Client: An asparagine stands out among the nonpolar side chains on a helical face of my target, the DUF2795 domain-containing protein from Pseudonocardiaceae.

The target sequence is: MVSVVINVDSMAGAVPVTRFEILDAVEGAFVRRPVTKSELLESARDAGARVELLATLNRLRDRRFSNARDLWADLEDVPVDR

My starting nanobody is: QVQLVESGGGSVQAGGSLRLSCAASGVLDDNTVMGWFRQAPGKQREFVAAIIVDTGLLYYADSVKGRFTITRDNAKNTMYLQMDSLKPEDTAVYYCNALSVGYGMRVDHYWGQGTQVTVSS

Predicted complex (target, then binder):
């Protein structure tokens, strides 16, 4: 079976992941603090987050987070909005 | 570049099982999400299952939970989808996917060619 390398650009620049989107996806996780990377990922998945958001959250260091503002130290390149 | 090669598709009767394979070549970033999507005739492509490469965390669509199992063999850089208790509504082309989000929010999706799964009643 021969497979080709396909760079899928259907998501390229169309709908970027933003800090607002992340906050919406993880707001429930911070009811109990501090939270772990795994808990944030599970919360976002359970909230129906798209895989791009999950991949973005996966860039977090494996540490404990006391509040939502703590996320941005690990996700400095994520824009606030579009 | 990451190249994805799918195999394992075929035809089975309802209640049967199939195992799909997706071999990845090239270097996968630690934050890569690998997964399976499917597209039935006349429908939009839908999510089936995913595994986060570096942590092993697993995610399943509700429609397949309990019936499908995603696993990964790190040594072979190969992902598998074990499909049990197959139903006619599982009939679709199944696509392997790798997704990474890099520095500067660069989003890379890589797709395999697709493998047909047909479930007869």
């Amino acid at each position: 079976m021969v497979s080709v390398v396909i760079n899928v650009d259907s998501m390229a620049g169309a709908v970027p992941v933003t800090r607002f989107e992340i906050l919406d996806a993880v707001e429930g996780a911070f009811v109990r603090r501090p939270v772990t990377k795994s808990e944030l990922l599970e919360s976002a998945r359970d909230a129906g987050a798209r895989v791009e958001l999950l991949a973005t959250l996966n860039r977090l260091r494996d540490r404990r987070f006391s509040n939502a503002r703590d996320l941005w130290a690990d996700l400095e390149d994520v824009p606030v909005d579009r | 570049q990451v190249q994805l090669v799918e195999s394992g598709g075929g035809s089975v009767q309802a209640g049967g099982s199939l195992r799909l394979s997706c071999a990845a070549s090239g270097v996968l970033d630690d934050n890569t999400v690998m997964g399976w999507f499917r597209q039935a005739p006349g429908k939009q492509r839908e999510f089936v299952a995913a595994i986060i490469v570096d942590t092993g965390l697993l995610y399943y669509a509700d429609s397949v939970k309990g019936r499908f199992t995603i696993t990964r063999d790190n040594a072979k850089n190969t992902m598998y989808l074990q499909m049990d208790s197959l139903k006619p509504e599982d009939t679709a082309v199944y696509y392997c996917n790798a997704l990474s989000v890099g520095y500067g929010m660069r989003v890379d999706h890589y797709w395999g060619q697709g493998t047909q799964v047909t479930v007869s009643s």

Consultant: Numbering runs sequentially along each chain, without an antibody scheme. All structures and effects on binding here come from computational prediction, not measurement.

Client: What does M105L in the binder's CDR3 do?

Consultant: Computed binding goes down. M105 rests against target T56, D77 and V78, and its backbone hydrogen-bonds to D77. With leucine there is no reliable pose, so the cause is unclear. The starting design remains the template, the best design so far and the basis for each comparison.

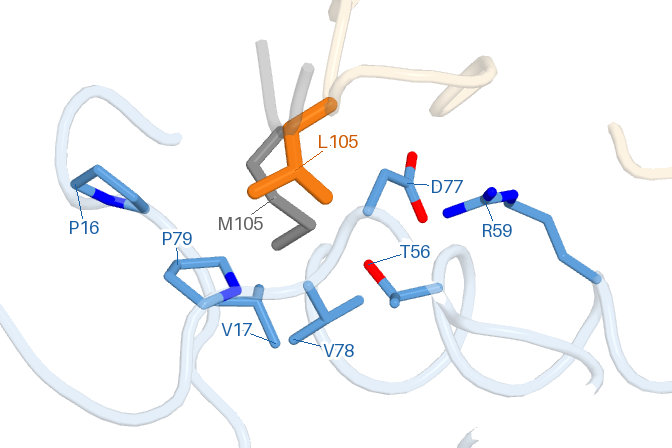
M105L near target T56, D77 and V78, with the old side chain gray, the new one orange and target residues blue. Only one of the repeated predictions is pictured each time, with dashes for its possible hydrogen bonds; the text goes by what most predictions agree on, which may be fewer bonds.

Client: And V33I in CDR1 with I52E in CDR2?

Consultant: That variant ranks lower. In the template, V33 touches target A55, and I52 touches target L41 and N58. The variant cannot be placed with confidence. A charge beside L41 may be costly, but neither substitution is isolated.

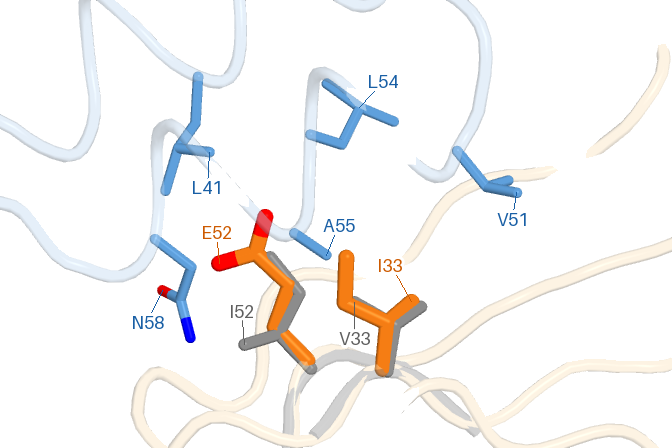
V33I and I52E laid onto the earlier design's pose, near target L41, A55 and N58.

Client: How about L99M in CDR3?

Consultant: It ranks about the same. Methionine covers target V51, E52 and A55 just as leucine does, and binder W111 picks up target I6. One flexible nonpolar side chain apparently stands in for another. The template keeps L99.

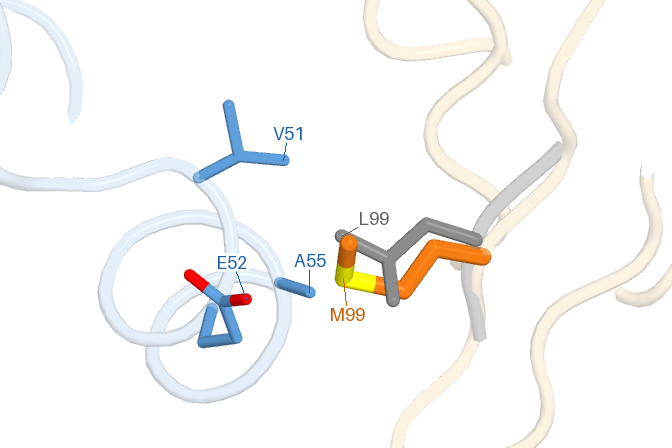
L99M beside target V51, E52 and A55.

Client: What if CDR3 takes V101D and M105S together?

Consultant: The pair underperforms in silico. Binder V101 normally lies against target A55 and R59, while M105 spans T56 and the loop at D77. No dependable pose emerges. Losing nonpolar surface is a plausible cause, though the blame cannot be divided.

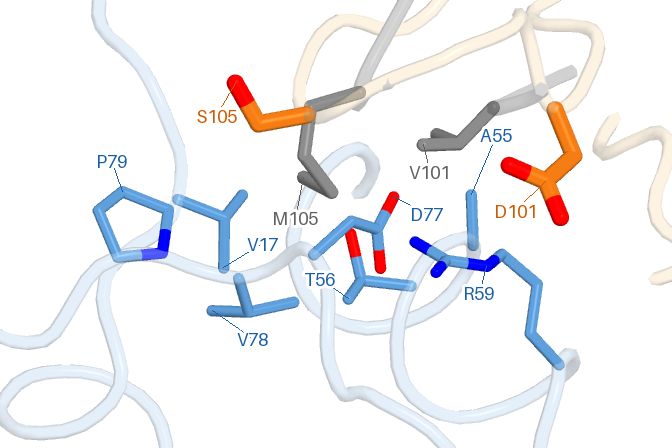
V101D and M105S near target A55, T56, R59 and D77.

Client: What happens with L99N?

Consultant: It is predicted to diminish binding, and the pose becomes uncertain. Asparagine is polar and probably a poor replacement for leucine against target V51 and A55.

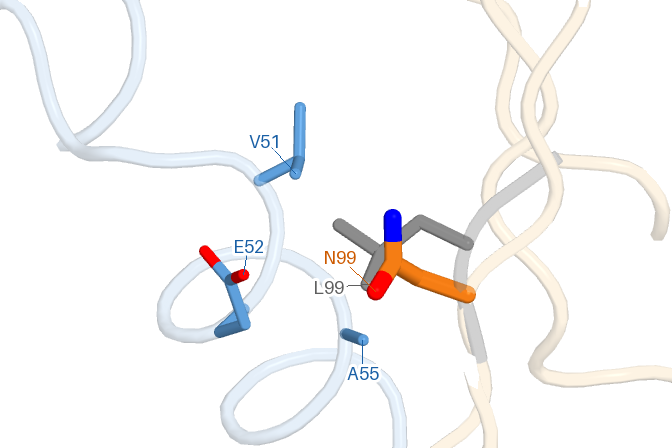
L99N with target V51, E52 and A55.

Client: And I52F in CDR2?

Consultant: Computed binding holds about level. The ring keeps the contact with target N58 and trades L41 for L54, seemingly an even exchange between leucines. It is not carried forward.

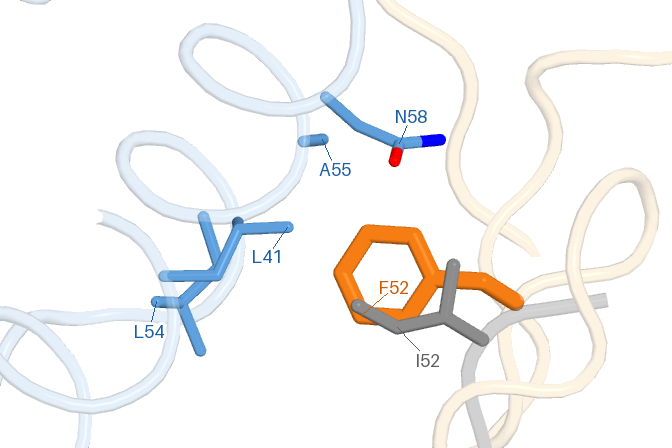
I52F among target L41, L54 and N58.

Client: What about M105L combined with H109S, both in CDR3?

Consultant: This variant roughly ties with the template. Binder L105 keeps the backbone hydrogen bond to target D77 but leans on P79 instead of T56, D77 and V78. Serine gives up histidine's contact with target M11 and its hydrogen bond to E52, and binder L99 leaves target A55. Since M105L alone ranks lower, H109S appears to compensate, though the contacts don't show how. The template stays.

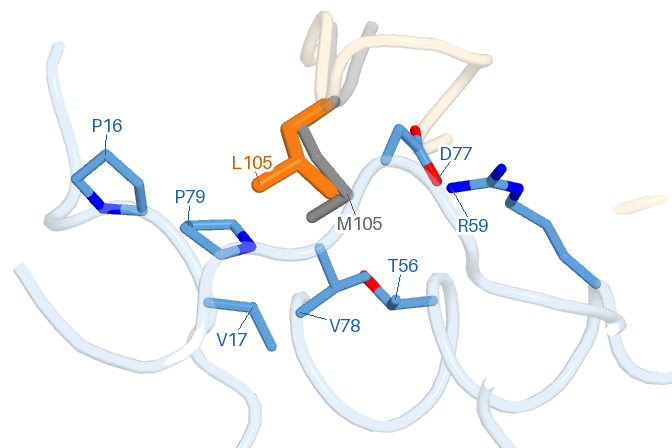
M105L near target T56, D77, V78 and P79.

Client: How does L99Q fare?

Consultant: It ranks lower, with no trustworthy pose to replace leucine's fit on target V51, E52 and A55. Glutamine is close in size to the tolerated methionine, so polarity is the likelier problem.

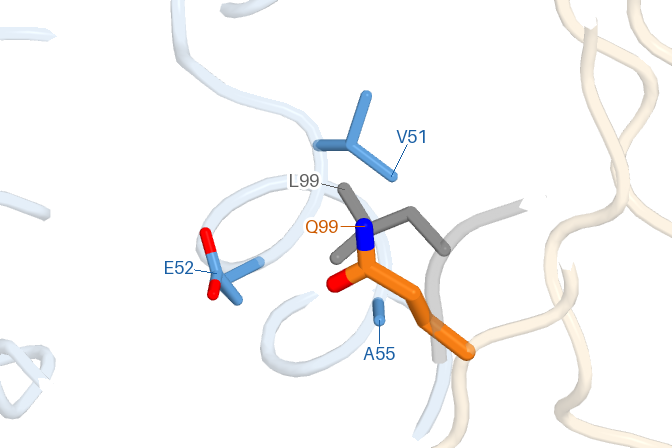
L99Q next to target V51, E52 and A55.

Client: And I52V?

Consultant: The ranking hardly moves. The shorter valine still meets target N58 but no longer reaches L41, suggesting that this contact is dispensable. I52 stays in the template.

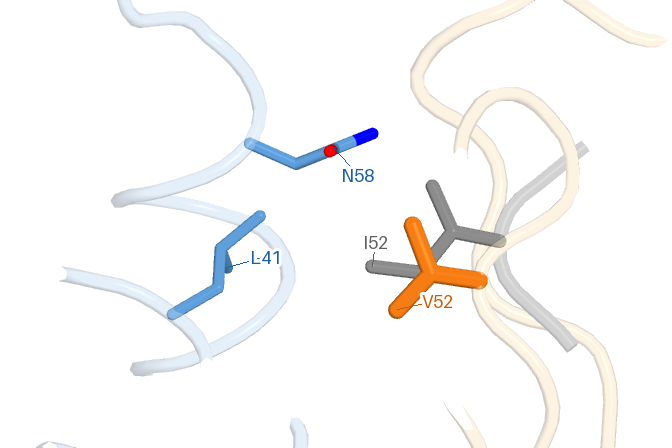
I52V with target L41 and N58.

Client: What does L57F in CDR2 do?

Consultant: Computed binding goes up sharply. Leucine touches only target L41, whereas phenylalanine lies across L41, E42 and R45. The broad ring probably suits this helical surface because even charged side chains offer nonpolar stems to pack against. Binder Y59 also gains contact with target V51 and a hydrogen bond to the A49 backbone. This variant becomes the template.

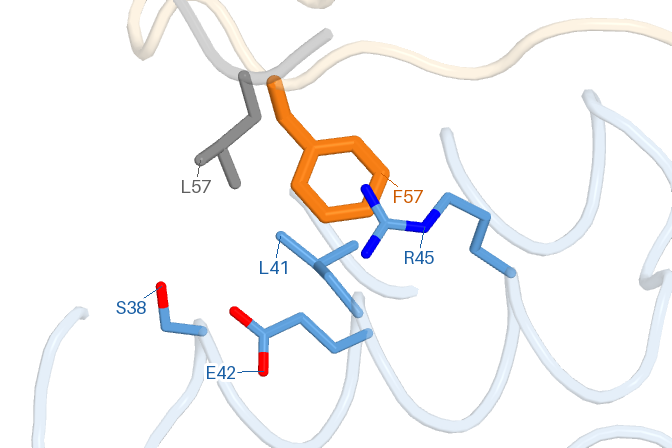
L57F beside target L41, E42 and R45.

Client: How about T55N with Y59H, also in CDR2?

Consultant: Together they outperform the template in silico. Binder T55 only grazes target N58, but the new asparagine hydrogen-bonds to it, as binder N31 now does too. An amide both donates and accepts hydrogen bonds, which may suit this polar spot. Binder H59 retains target R45 and L54 while giving up tyrosine's contacts with A49 and V51. Neither substitution can be credited alone, and both are carried forward.

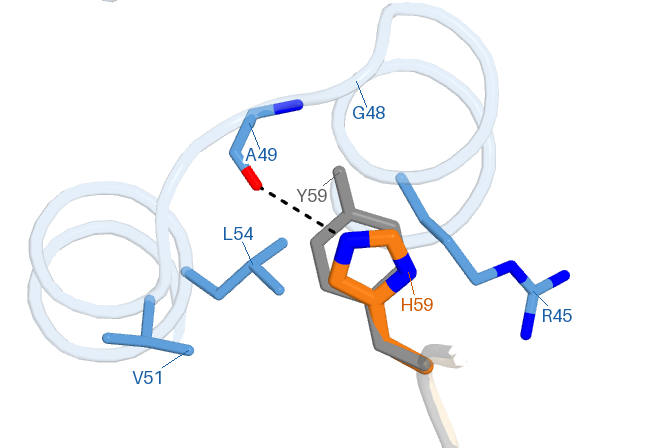
Y59H near target R45, A49, V51 and L54.

Client: And N55W in CDR2 with Y103K in CDR3?

Consultant: Computed binding goes down. Tryptophan still hydrogen-bonds to target N58 and adds packing against S38 and L41, while lysine, like tyrosine, merely brushes target R59 and D77. These contacts don't explain the decline, and the template is unchanged.

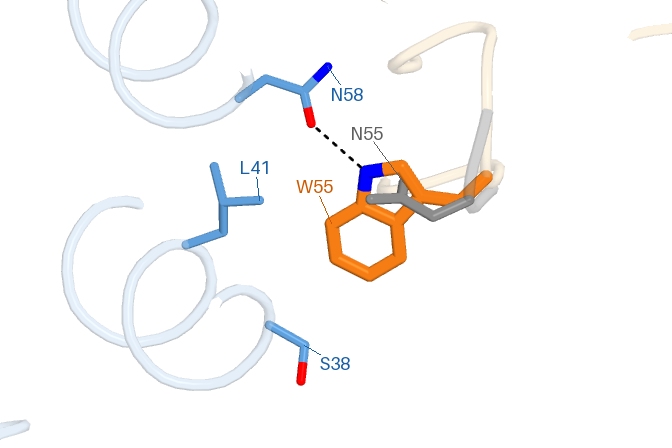
N55W with target S38, L41 and N58.

Client: What happens with F57I?

Consultant: The variant ranks lower. Isoleucine holds target L41 and R45 but loses E42, and binder H109 drops its hydrogen bond to target E52. Like leucine, it presumably covers less of the helix than a flat ring does. F57 stays.

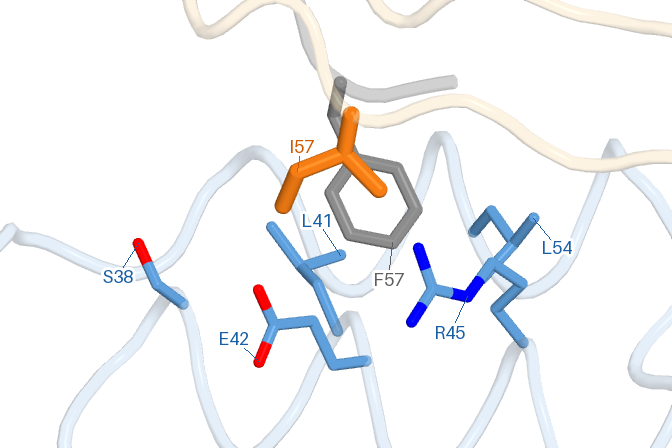
F57I beside target L41, E42 and R45.

Client: What about L99F and Y103W in CDR3?

Consultant: Predicted binding is essentially unchanged. Binder F99 keeps target V51 but loses E52 and A55, while W103 settles against target D77 and makes a backbone hydrogen bond to it. Elsewhere, binder F57 gains target L54, and H109 loses its bond to E52. Gains and losses may cancel, and neither substitution is kept.

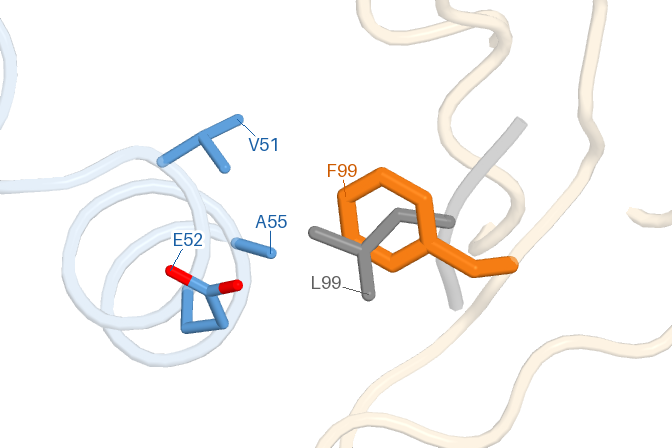
L99F near target V51, E52 and A55.

Client: And V101Q?

Consultant: It underperforms in silico. Glutamine keeps target A55, loses R59 and hydrogen-bonds to T56. Meanwhile binder M105 comes off T56, and both G104 and M105 lose their backbone bonds to target D77. The longer side chain seems to unsettle its CDR3 neighbours.

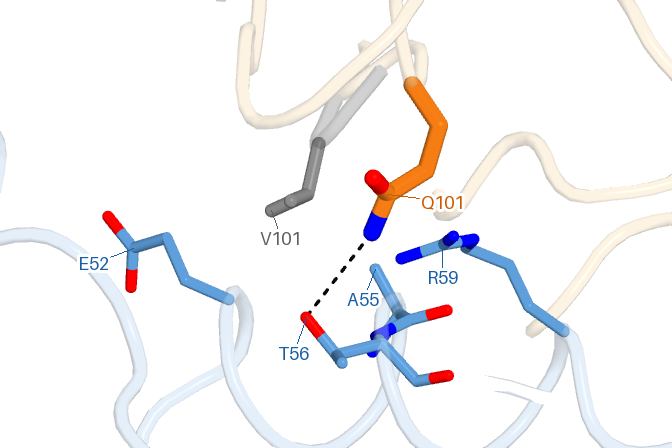
V101Q among target A55, T56 and R59.

Client: How does H109N in CDR3 fare?

Consultant: It is predicted to boost binding. Histidine's hydrogen bond to target E52 disappears, and asparagine only skims target D9. Binder V33 and framework F37 now reach target V51, while L99 leaves A55. A smaller residue may let the nanobody seat better around V51, which would also fit the apparent compensation by H109S. N109 joins the template.

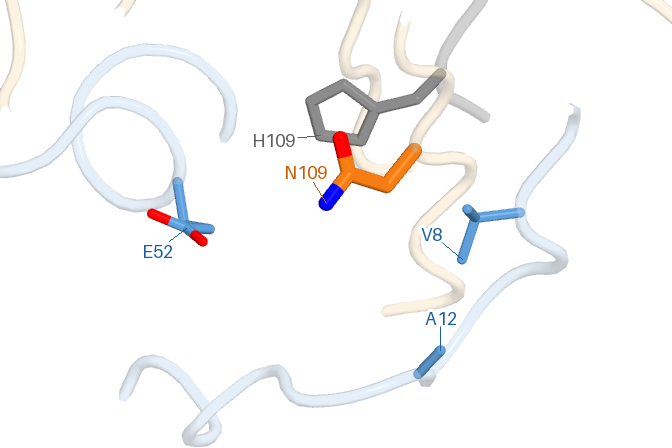
H109N with target V8, A12 and E52.

Client: What does V101H do?

Consultant: Computed binding goes down steeply. Histidine touches target A55 as valine does, but binder M105 loses target T56, while binder H59 gains a bond to the target's A49 backbone. Crowding within CDR3 is possible, as with glutamine, though these modest changes don't account for so large a drop.

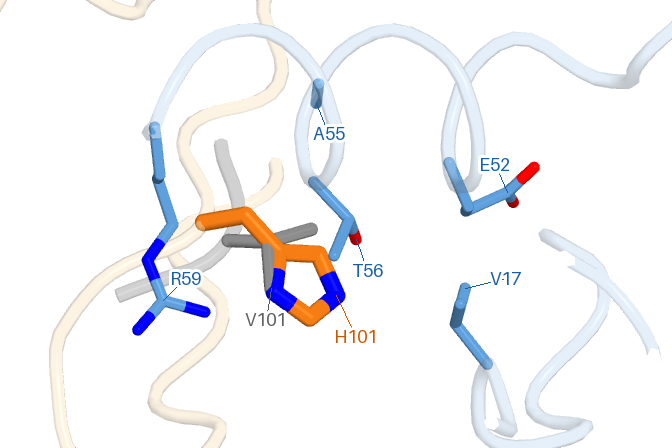
V101H near target A55, T56 and R59.

Client: And V33M in CDR1?

Consultant: It ranks below the template. Methionine keeps target V51 but swaps A55 for L54, and the pose shifts. Binder L99 regains A55, yet binder N31 and D54 lose their hydrogen bonds to target N58. The extra length probably pushes those partners out of alignment.

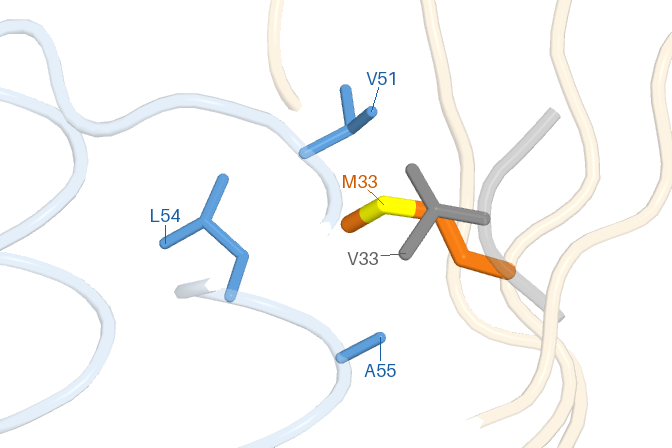
V33M beside target V51, L54 and A55.

Client: Which design ranks highest overall?

Consultant: The one carrying T55N, L57F, Y59H and H109N, which ranks far above the start and has a confidently predicted interface.

Its sequence is: QVQLVESGGGSVQAGGSLRLSCAASGVLDDNTVMGWFRQAPGKQREFVAAIIVDNGFLHYADSVKGRFTITRDNAKNTMYLQMDSLKPEDTAVYYCNALSVGYGMRVDNYWGQGTQVTVSS

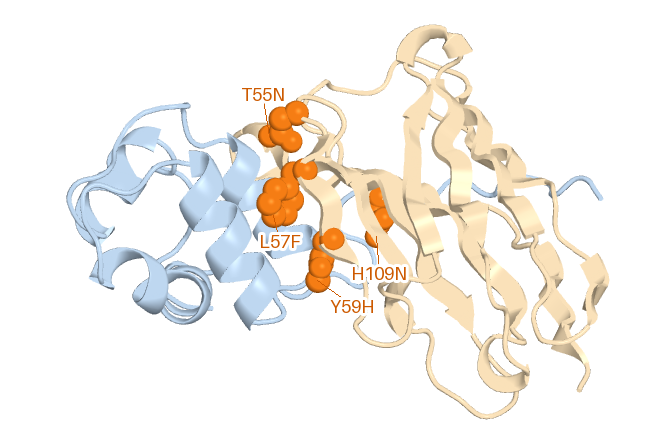
The whole final complex, with the target pale blue, the binder pale orange and side chains that differ from the start as orange spheres.

Client: So what does this target want from a binder?

Consultant: The predictions favor an aromatic ring at binder position 57, lying across target L41, E42 and R45. They also favor polar partners around the target's N58, supplied here by binder N31, D54 and N55.

The target's V51 and A55 patch is best met by nonpolar side chains, namely binder V33, F37, F47, L99 and V101. Compact valine is preferred at 33 and 101, while 99 and, near target L41, 52 accept several hydrophobic shapes. Binder G104 and M105 hold target D77 through backbone hydrogen bonds, with methionine also reaching T56. At binder position 109, asparagine is favored over histidine despite making little contact.

The predictions argue against amides at binder position 99, larger side chains at 33 or 101, and leucine or isoleucine in place of the ring at 57. They also disfavor new contacts that come at the cost of the hydrogen bonds to target N58 or D77.